Editing a minibinder against enamine/imine deaminase

The target is enamine/imine deaminase.

Target sequence: MSRTLSTENAPAAIGPYVQGVDLGSMIITSGQIPVDPKTGDVPEDVAAQARQSLENVKAIVESAGLKVGDIVKTTVFVKDLNDFATVNAAYEAFFTEHKATFPARSCVEVARLPKDVKIEIEAIAVRR

Starting binder sequence: SDYTAVIIVYVKERSENDGEEYLVTLLAIKMKDGSWEIYVLSSGDLTAEEVERTKRELLRALS

Folding the sequences together gives this model.
Amino acid sequence: MSRTLSTENAPAAIGPYVQGVDLGSMIITSGQIPVDPKTGDVPEDVAAQARQSLENVKAIVESAGLKVGDIVKTTVFVKDLNDFATVNAAYEAFFTEHKATFPARSCVEVARLPKDVKIEIEAIAVRR
Amino acid sequence: SDYTAVIIVYVKERSENDGEEYLVTLLAIKMKDGSWEIYVLSSGDLTAEEVERTKRELLRALS
């Protein structure tokens, strides 16, 4: 489909979903669990999981020709909100490393994530 | 653009595979002709049939 995004640099969509959707003026990613697209592994550490989820989001955004700095909204789903400070540190480092302004953000605690991961991140980016 | 509305819907659904509840994330796009396109952005461990049922329910609610 001309509207769907697909890249080998993010985990393959194994199931009835797409990696992302390009609407022209904006793109919306799927929720990215912290699977390494090359190895299939999930890091144990929640900070490493946050970084991997953001790397997967970045790959999808880049597949549409955009960059991390074009992200305007993220939603962070966590298994345990007690991890918030650790997640926040990794998140801040990621956007700072890319010289990007911080997007708007929601962070919510959820009962369960796929593969029992600790974090999942989705994003909206705009094409300027 | 060829659409007039974009809606992100989060639906809690129980998976037949593991009995657990997941958020199913749907993206509904209203086209200029009044029709809806629905994309799945997250399905947890739901089957394709379970997700398709959720999409049909959303489409019915939007009509």

Every structure here, and every gain, loss or lack of change, is a computed estimate rather than a measurement.

The first step changes binder serine 42 to leucine, and the modelled interface deteriorates. Ser42, on the third strand, only grazes target Tyr17 and Glu120. With leucine the binder cannot be placed reliably, so there are no new contacts to inspect, but the site may lack room for a larger, nonpolar side chain. The starting design remains the running best.

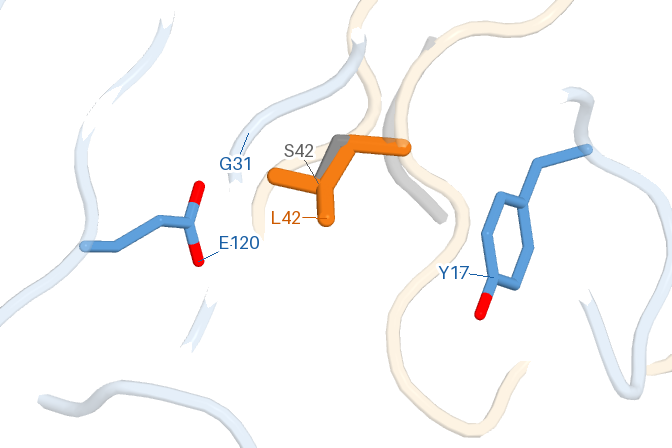
Serine 42 to leucine near target Tyr17, Gly31 and Glu120, with the old side chain gray, the new one orange and target residues blue. Dashes in these pictures mark polar contacts in a single prediction; the discussion ignores those that don't recur across predictions.

Changing binder isoleucine 29 to valine leaves the modelled interface about the same. Either side chain rests against target Leu23 from the second strand, so isoleucine's extra carbon appears to add little. Isoleucine stays.

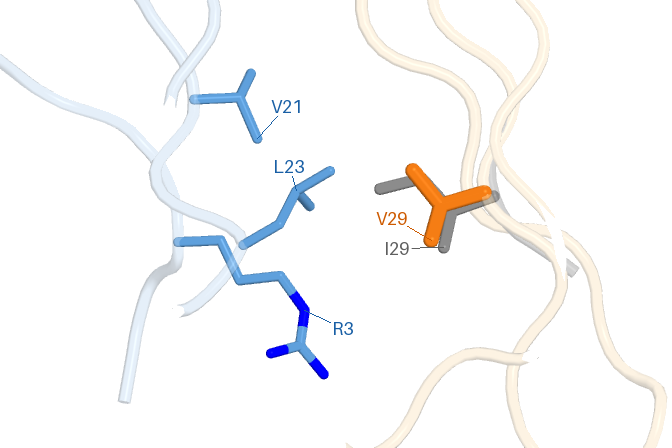
Isoleucine 29 to valine, with target Arg3, Val21 and Leu23.

Next, binder aspartate 2 goes to tyrosine, and the modelled interface improves. This loop residue gives up a salt bridge with target Arg3 and instead packs against both Arg3 and Leu23 of the target. Farther away, binder Tyr22 gains contact with target Leu113, and binder Ser42 gains a hydrogen bond to target Glu120. A broad ring may serve better here than a charge, though the distant changes could also contribute. The edit joins the running best.

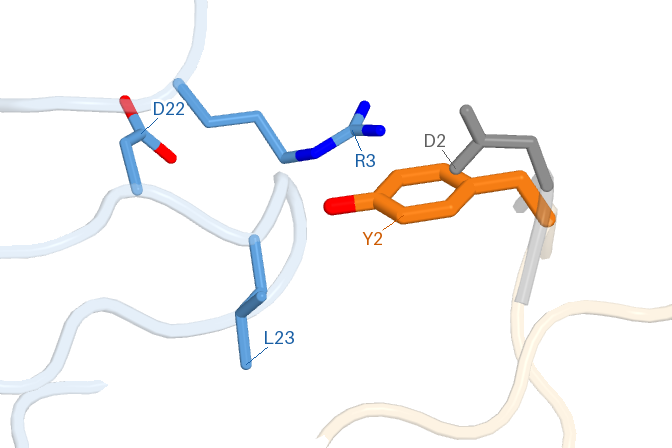
Aspartate 2 to tyrosine, with target Arg3, Asp22 and Leu23.

Editing binder tyrosine 39 to phenylalanine makes little difference to the modelled interface. Without its hydroxyl, this third-strand ring still lies against target Thr4 and Val21 but loses its hydrogen bond and packing with target Arg3. The salt bridge from binder Glu37 to that arginine also goes, suggesting that these polar links are dispensable. Tyrosine is retained.

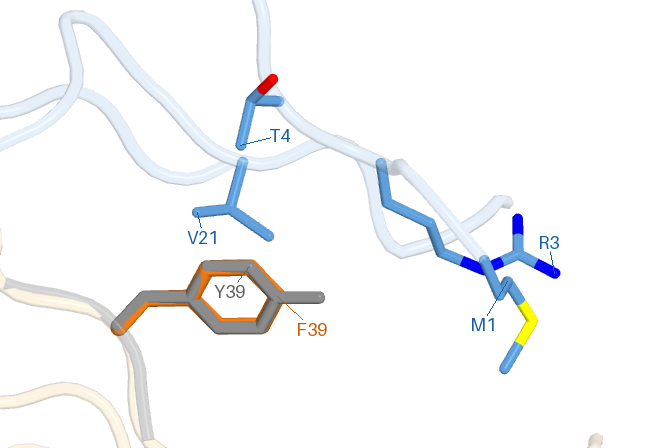
Tyrosine 39 to phenylalanine, with target Arg3, Thr4 and Val21.

When binder leucine 41 changes to tyrosine, the modelled interface deteriorates sharply. Leu41, on the third strand, sits against target Ser30 and forms a backbone hydrogen bond with target Gly31. The tyrosine variant has no dependable predicted arrangement. Its ring plausibly cannot fit where the two backbones approach so closely, and the edit is dropped.

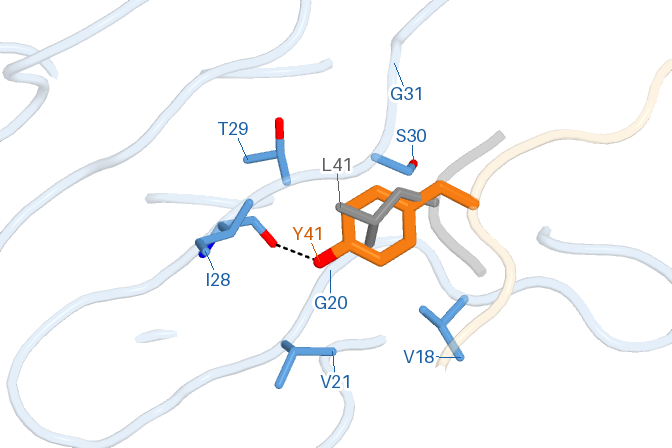
Leucine 41 to tyrosine, with target residues including Ile28, Ser30 and Gly31.

The next step takes binder tyrosine 22 to alanine, and the modelled interface deteriorates. From the second strand, the tyrosine covers target Arg112, Leu113 and Pro114, whereas alanine makes no lasting contact. The hydrogen bonds from binder Leu41 to target Gly31 and from binder Ser42 to target Glu120 also disappear. A new salt bridge between binder Asp45 and target Arg112 apparently fails to compensate, and Tyr22 stays.

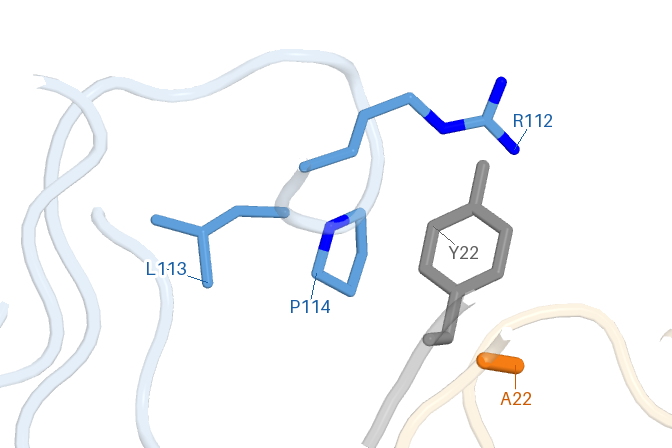
Tyrosine 22 to alanine, with target Arg112, Leu113 and Pro114.

With binder valine 40 changed to phenylalanine, the modelled interface deteriorates. This third-strand position keeps its backbone hydrogen bond to target Val18 and its packing with target Tyr17, but loses target Pro16. Binder Tyr22 also comes away from the target loop spanning Arg112 to Pro114, which suggests that the bulky ring shifts how the binder sits. Valine is kept.

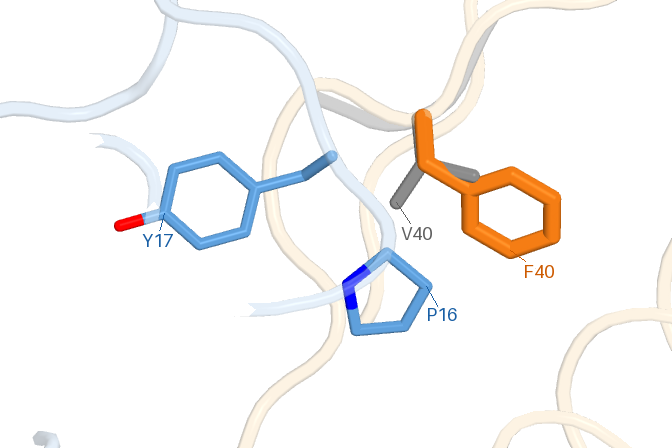
Valine 40 to phenylalanine, with target Pro16 and Tyr17.

Binder glutamate 21 then goes to leucine, and the modelled interface deteriorates greatly. Glu21, on the second strand, merely brushes target Arg112, and leucine has no consistent partner, so local contacts do not explain so large an effect. Elsewhere, binder Tyr3 loses target Leu23, and binder Tyr22 loses target Arg112 and Leu113. The negative charge may help position the binder near the arginine. The edit is discarded.

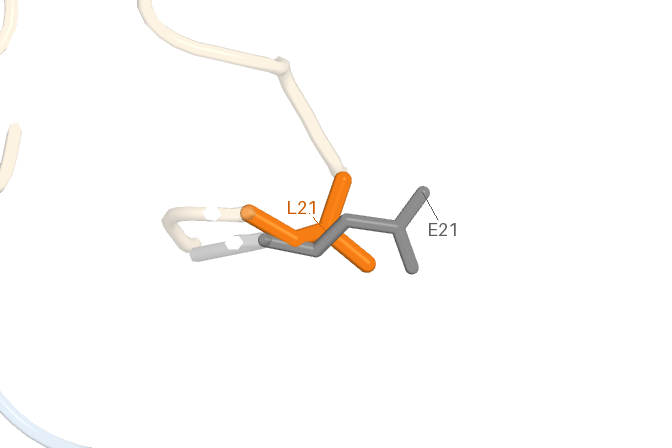
Glutamate 21 to leucine, with no target residue near enough to draw.

Changing binder alanine 48 to tyrosine leaves the modelled interface essentially unchanged. Alanine, on the helix, scarcely reaches target Pro16, while tyrosine packs against it. Binder Val40, Ser43 and Val51 already touch that proline, so more coverage may be redundant. The running best keeps alanine.

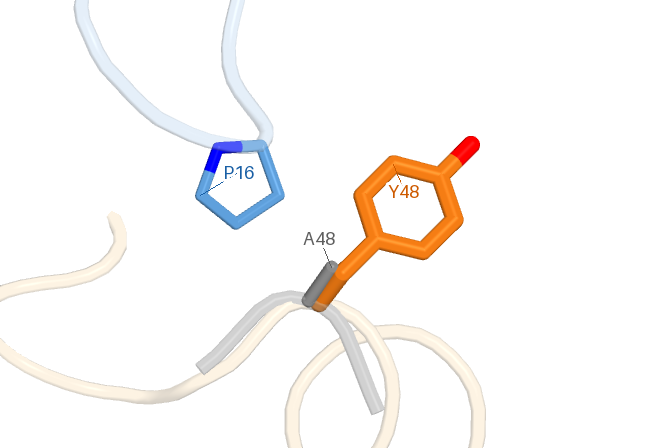
Alanine 48 to tyrosine, with target Pro16.

Taking binder leucine 41 to glutamate makes the modelled interface deteriorate severely. Glutamate still touches target Ser30 and hydrogen-bonds to its backbone, but the backbone bond to target Gly31 is gone, and binder Tyr22 loses target Leu113 and Pro114. Burying a charge probably costs more than the new bond returns. Together with the tyrosine result, this points to a site suited to a moderately sized nonpolar group. Leucine stays.

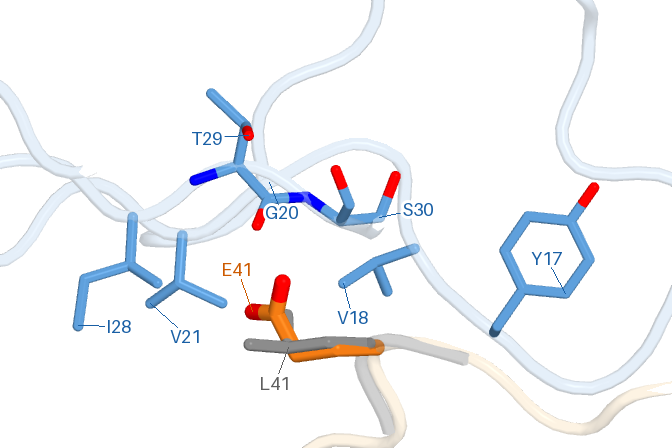
Leucine 41 to glutamate, with target residues including Val18, Ile28 and Ser30.

When binder aspartate 45 changes to glutamate, the modelled interface improves. The aspartate in this loop has no stable contact with the target, but glutamate lies against target Pro114 and hydrogen-bonds to the backbone of target Lys115. The charge is the same, so the gain likely comes from the reach of one extra methylene group. Glu45 is carried forward.

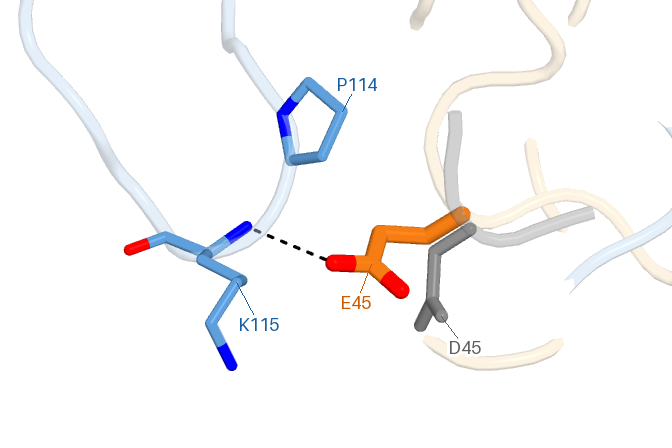
Aspartate 45 to glutamate, with target Pro114 and Lys115.

The following step changes binder leucine 23 to glutamine, and the modelled interface deteriorates. Both residues meet target Phe77 from the second strand, but glutamine adds no hydrogen bond to the target. Meanwhile, binder Tyr3, Ser42 and Glu45 lose their respective contacts with target Leu23, Glu120 and Pro114. A flexible polar group without a partner may be a poor trade for leucine, and the edit is set aside.

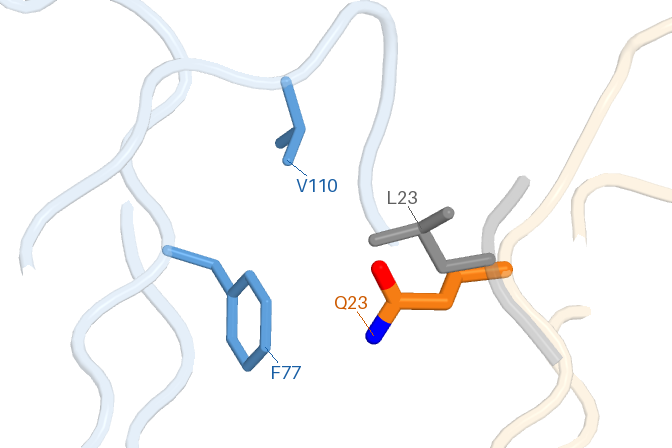
Binder leucine 23 to glutamine, with target Phe77 and Val110.

On changing binder tyrosine 22 to leucine, the modelled interface deteriorates steeply. The ring's packing across target Arg112, Leu113 and Pro114 shrinks to a glancing contact with Arg112. Since alanine also falls short, this loop seems to favor a broad aromatic surface, although the contacts do not show why leucine is so costly. Tyrosine remains.

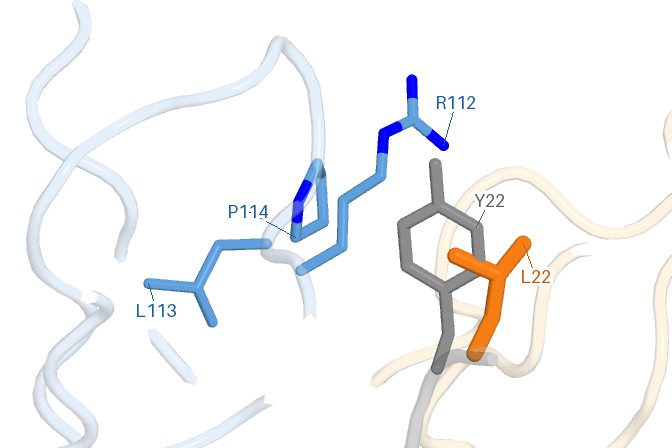
Tyrosine 22 to leucine, with target Arg112, Leu113 and Pro114.

Binder leucine 23 next goes to histidine, and the modelled interface improves. Histidine preserves the packing with target Phe77 and adds a hydrogen bond to target Glu120. Unlike glutamine, it appears to satisfy both neighbours, offering a flat ring to the phenylalanine and a well-placed donor to the carboxylate. His23 enters the running best.

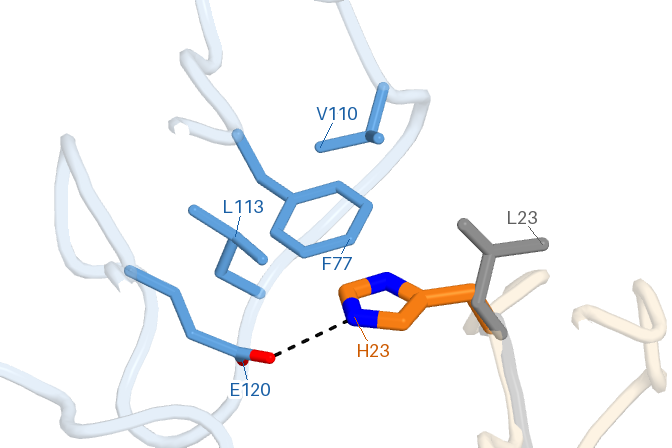
Binder leucine 23 to histidine, with target Phe77, Val110, Leu113 and Glu120.

After an edit of binder valine 40 to threonine, the modelled interface holds steady. Threonine keeps the contacts with target Pro16 and Tyr17 and the backbone bond to target Val18. It has nearly valine's branched shape, so the contrast with phenylalanine suggests that size matters more here than polarity. The edit is not adopted.

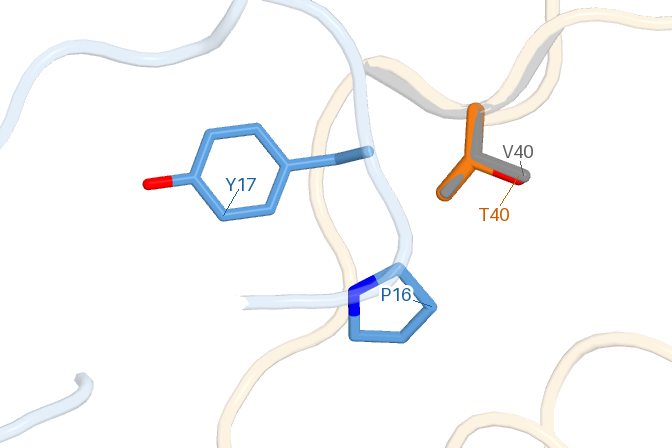
Valine 40 to threonine, with target Pro16 and Tyr17.

Changing binder threonine 54 to isoleucine has no clear effect on the modelled interface. Neither residue at this helix position keeps in contact with the target, so the added nonpolar surface presumably has nothing there to meet. Threonine stays.

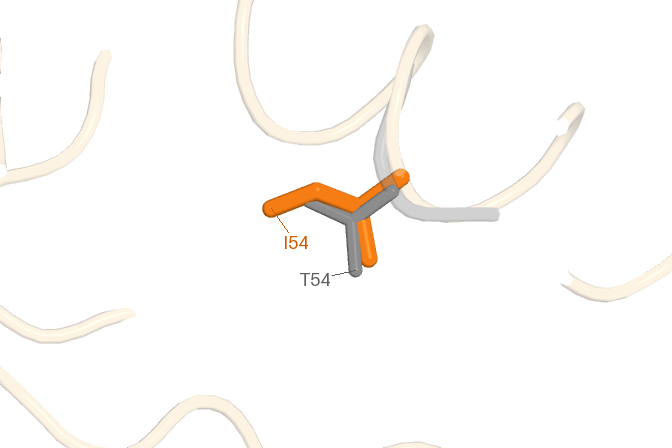
Threonine 54 to isoleucine, with no target residue near enough to draw.

When binder glutamate 37 goes to lysine, the modelled interface deteriorates. The salt bridge from this third-strand position to target Arg3 gives way to a faint contact with target Ser2. Binder Tyr2 leaves that arginine, packs against target Met1 and hydrogen-bonds to the backbones of target Met1 and Ser2. Binder Tyr3 and Tyr22 lose target Leu23 and Leu113, respectively. Because the same salt bridge vanishes harmlessly with binder Phe39, charge repulsion or the wider rearrangement is the likelier cause. Glutamate is kept.

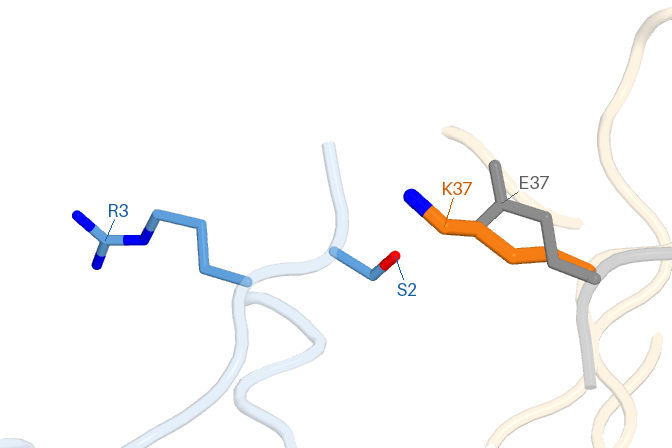
Glutamate 37 to lysine, with target Ser2 and Arg3.

The best design overall combines aspartate 2 to tyrosine, aspartate 45 to glutamate and leucine 23 to histidine. Its modelled interface improves greatly on the starting one and is predicted with confidence.

Final binder sequence: SYYTAVIIVYVKERSENDGEEYHVTLLAIKMKDGSWEIYVLSSGELTAEEVERTKRELLRALS

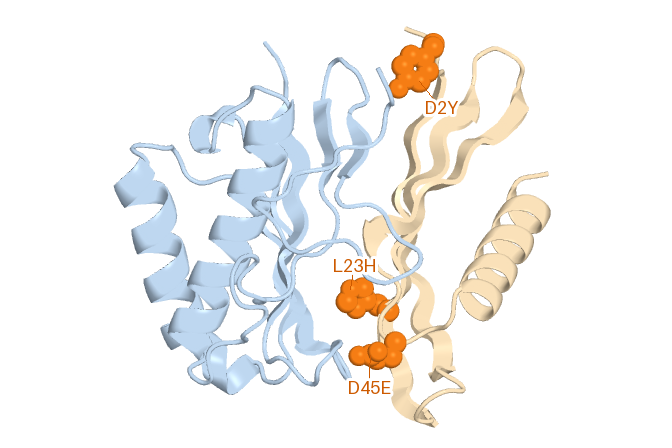
The whole final complex, with the target pale blue, the binder pale orange and the side chains that differ from the start as orange spheres.

Against this target, the predictions favor a close-fitting strand whose positions 40 and 41 make backbone hydrogen bonds with target Val18 and Gly31. The preferred binder side chains are valine or threonine at 40, leucine at 41 and serine at 42. Around them, the models favor tyrosine at 22 across target Arg112 to Pro114, histidine at 23 for target Phe77 and Glu120, tyrosine at 2 against target Arg3 and Leu23, and glutamate at 45 to reach target Pro114 and Lys115. Either tyrosine or phenylalanine serves at 39. Binder Ile8 and Leu27 also cover target Ile28, and binder Tyr10 and Glu20 engage target Glu122 and Arg112, respectively, though no edit tests them.

The predictions disfavor extra bulk at binder positions 40 to 42, a negative charge at 41, glutamine at 23, loss of the ring at 22, and trading the glutamates at 21 and 37 for leucine and lysine, respectively. Larger side chains at helix positions 48 and 54 bring no predicted benefit.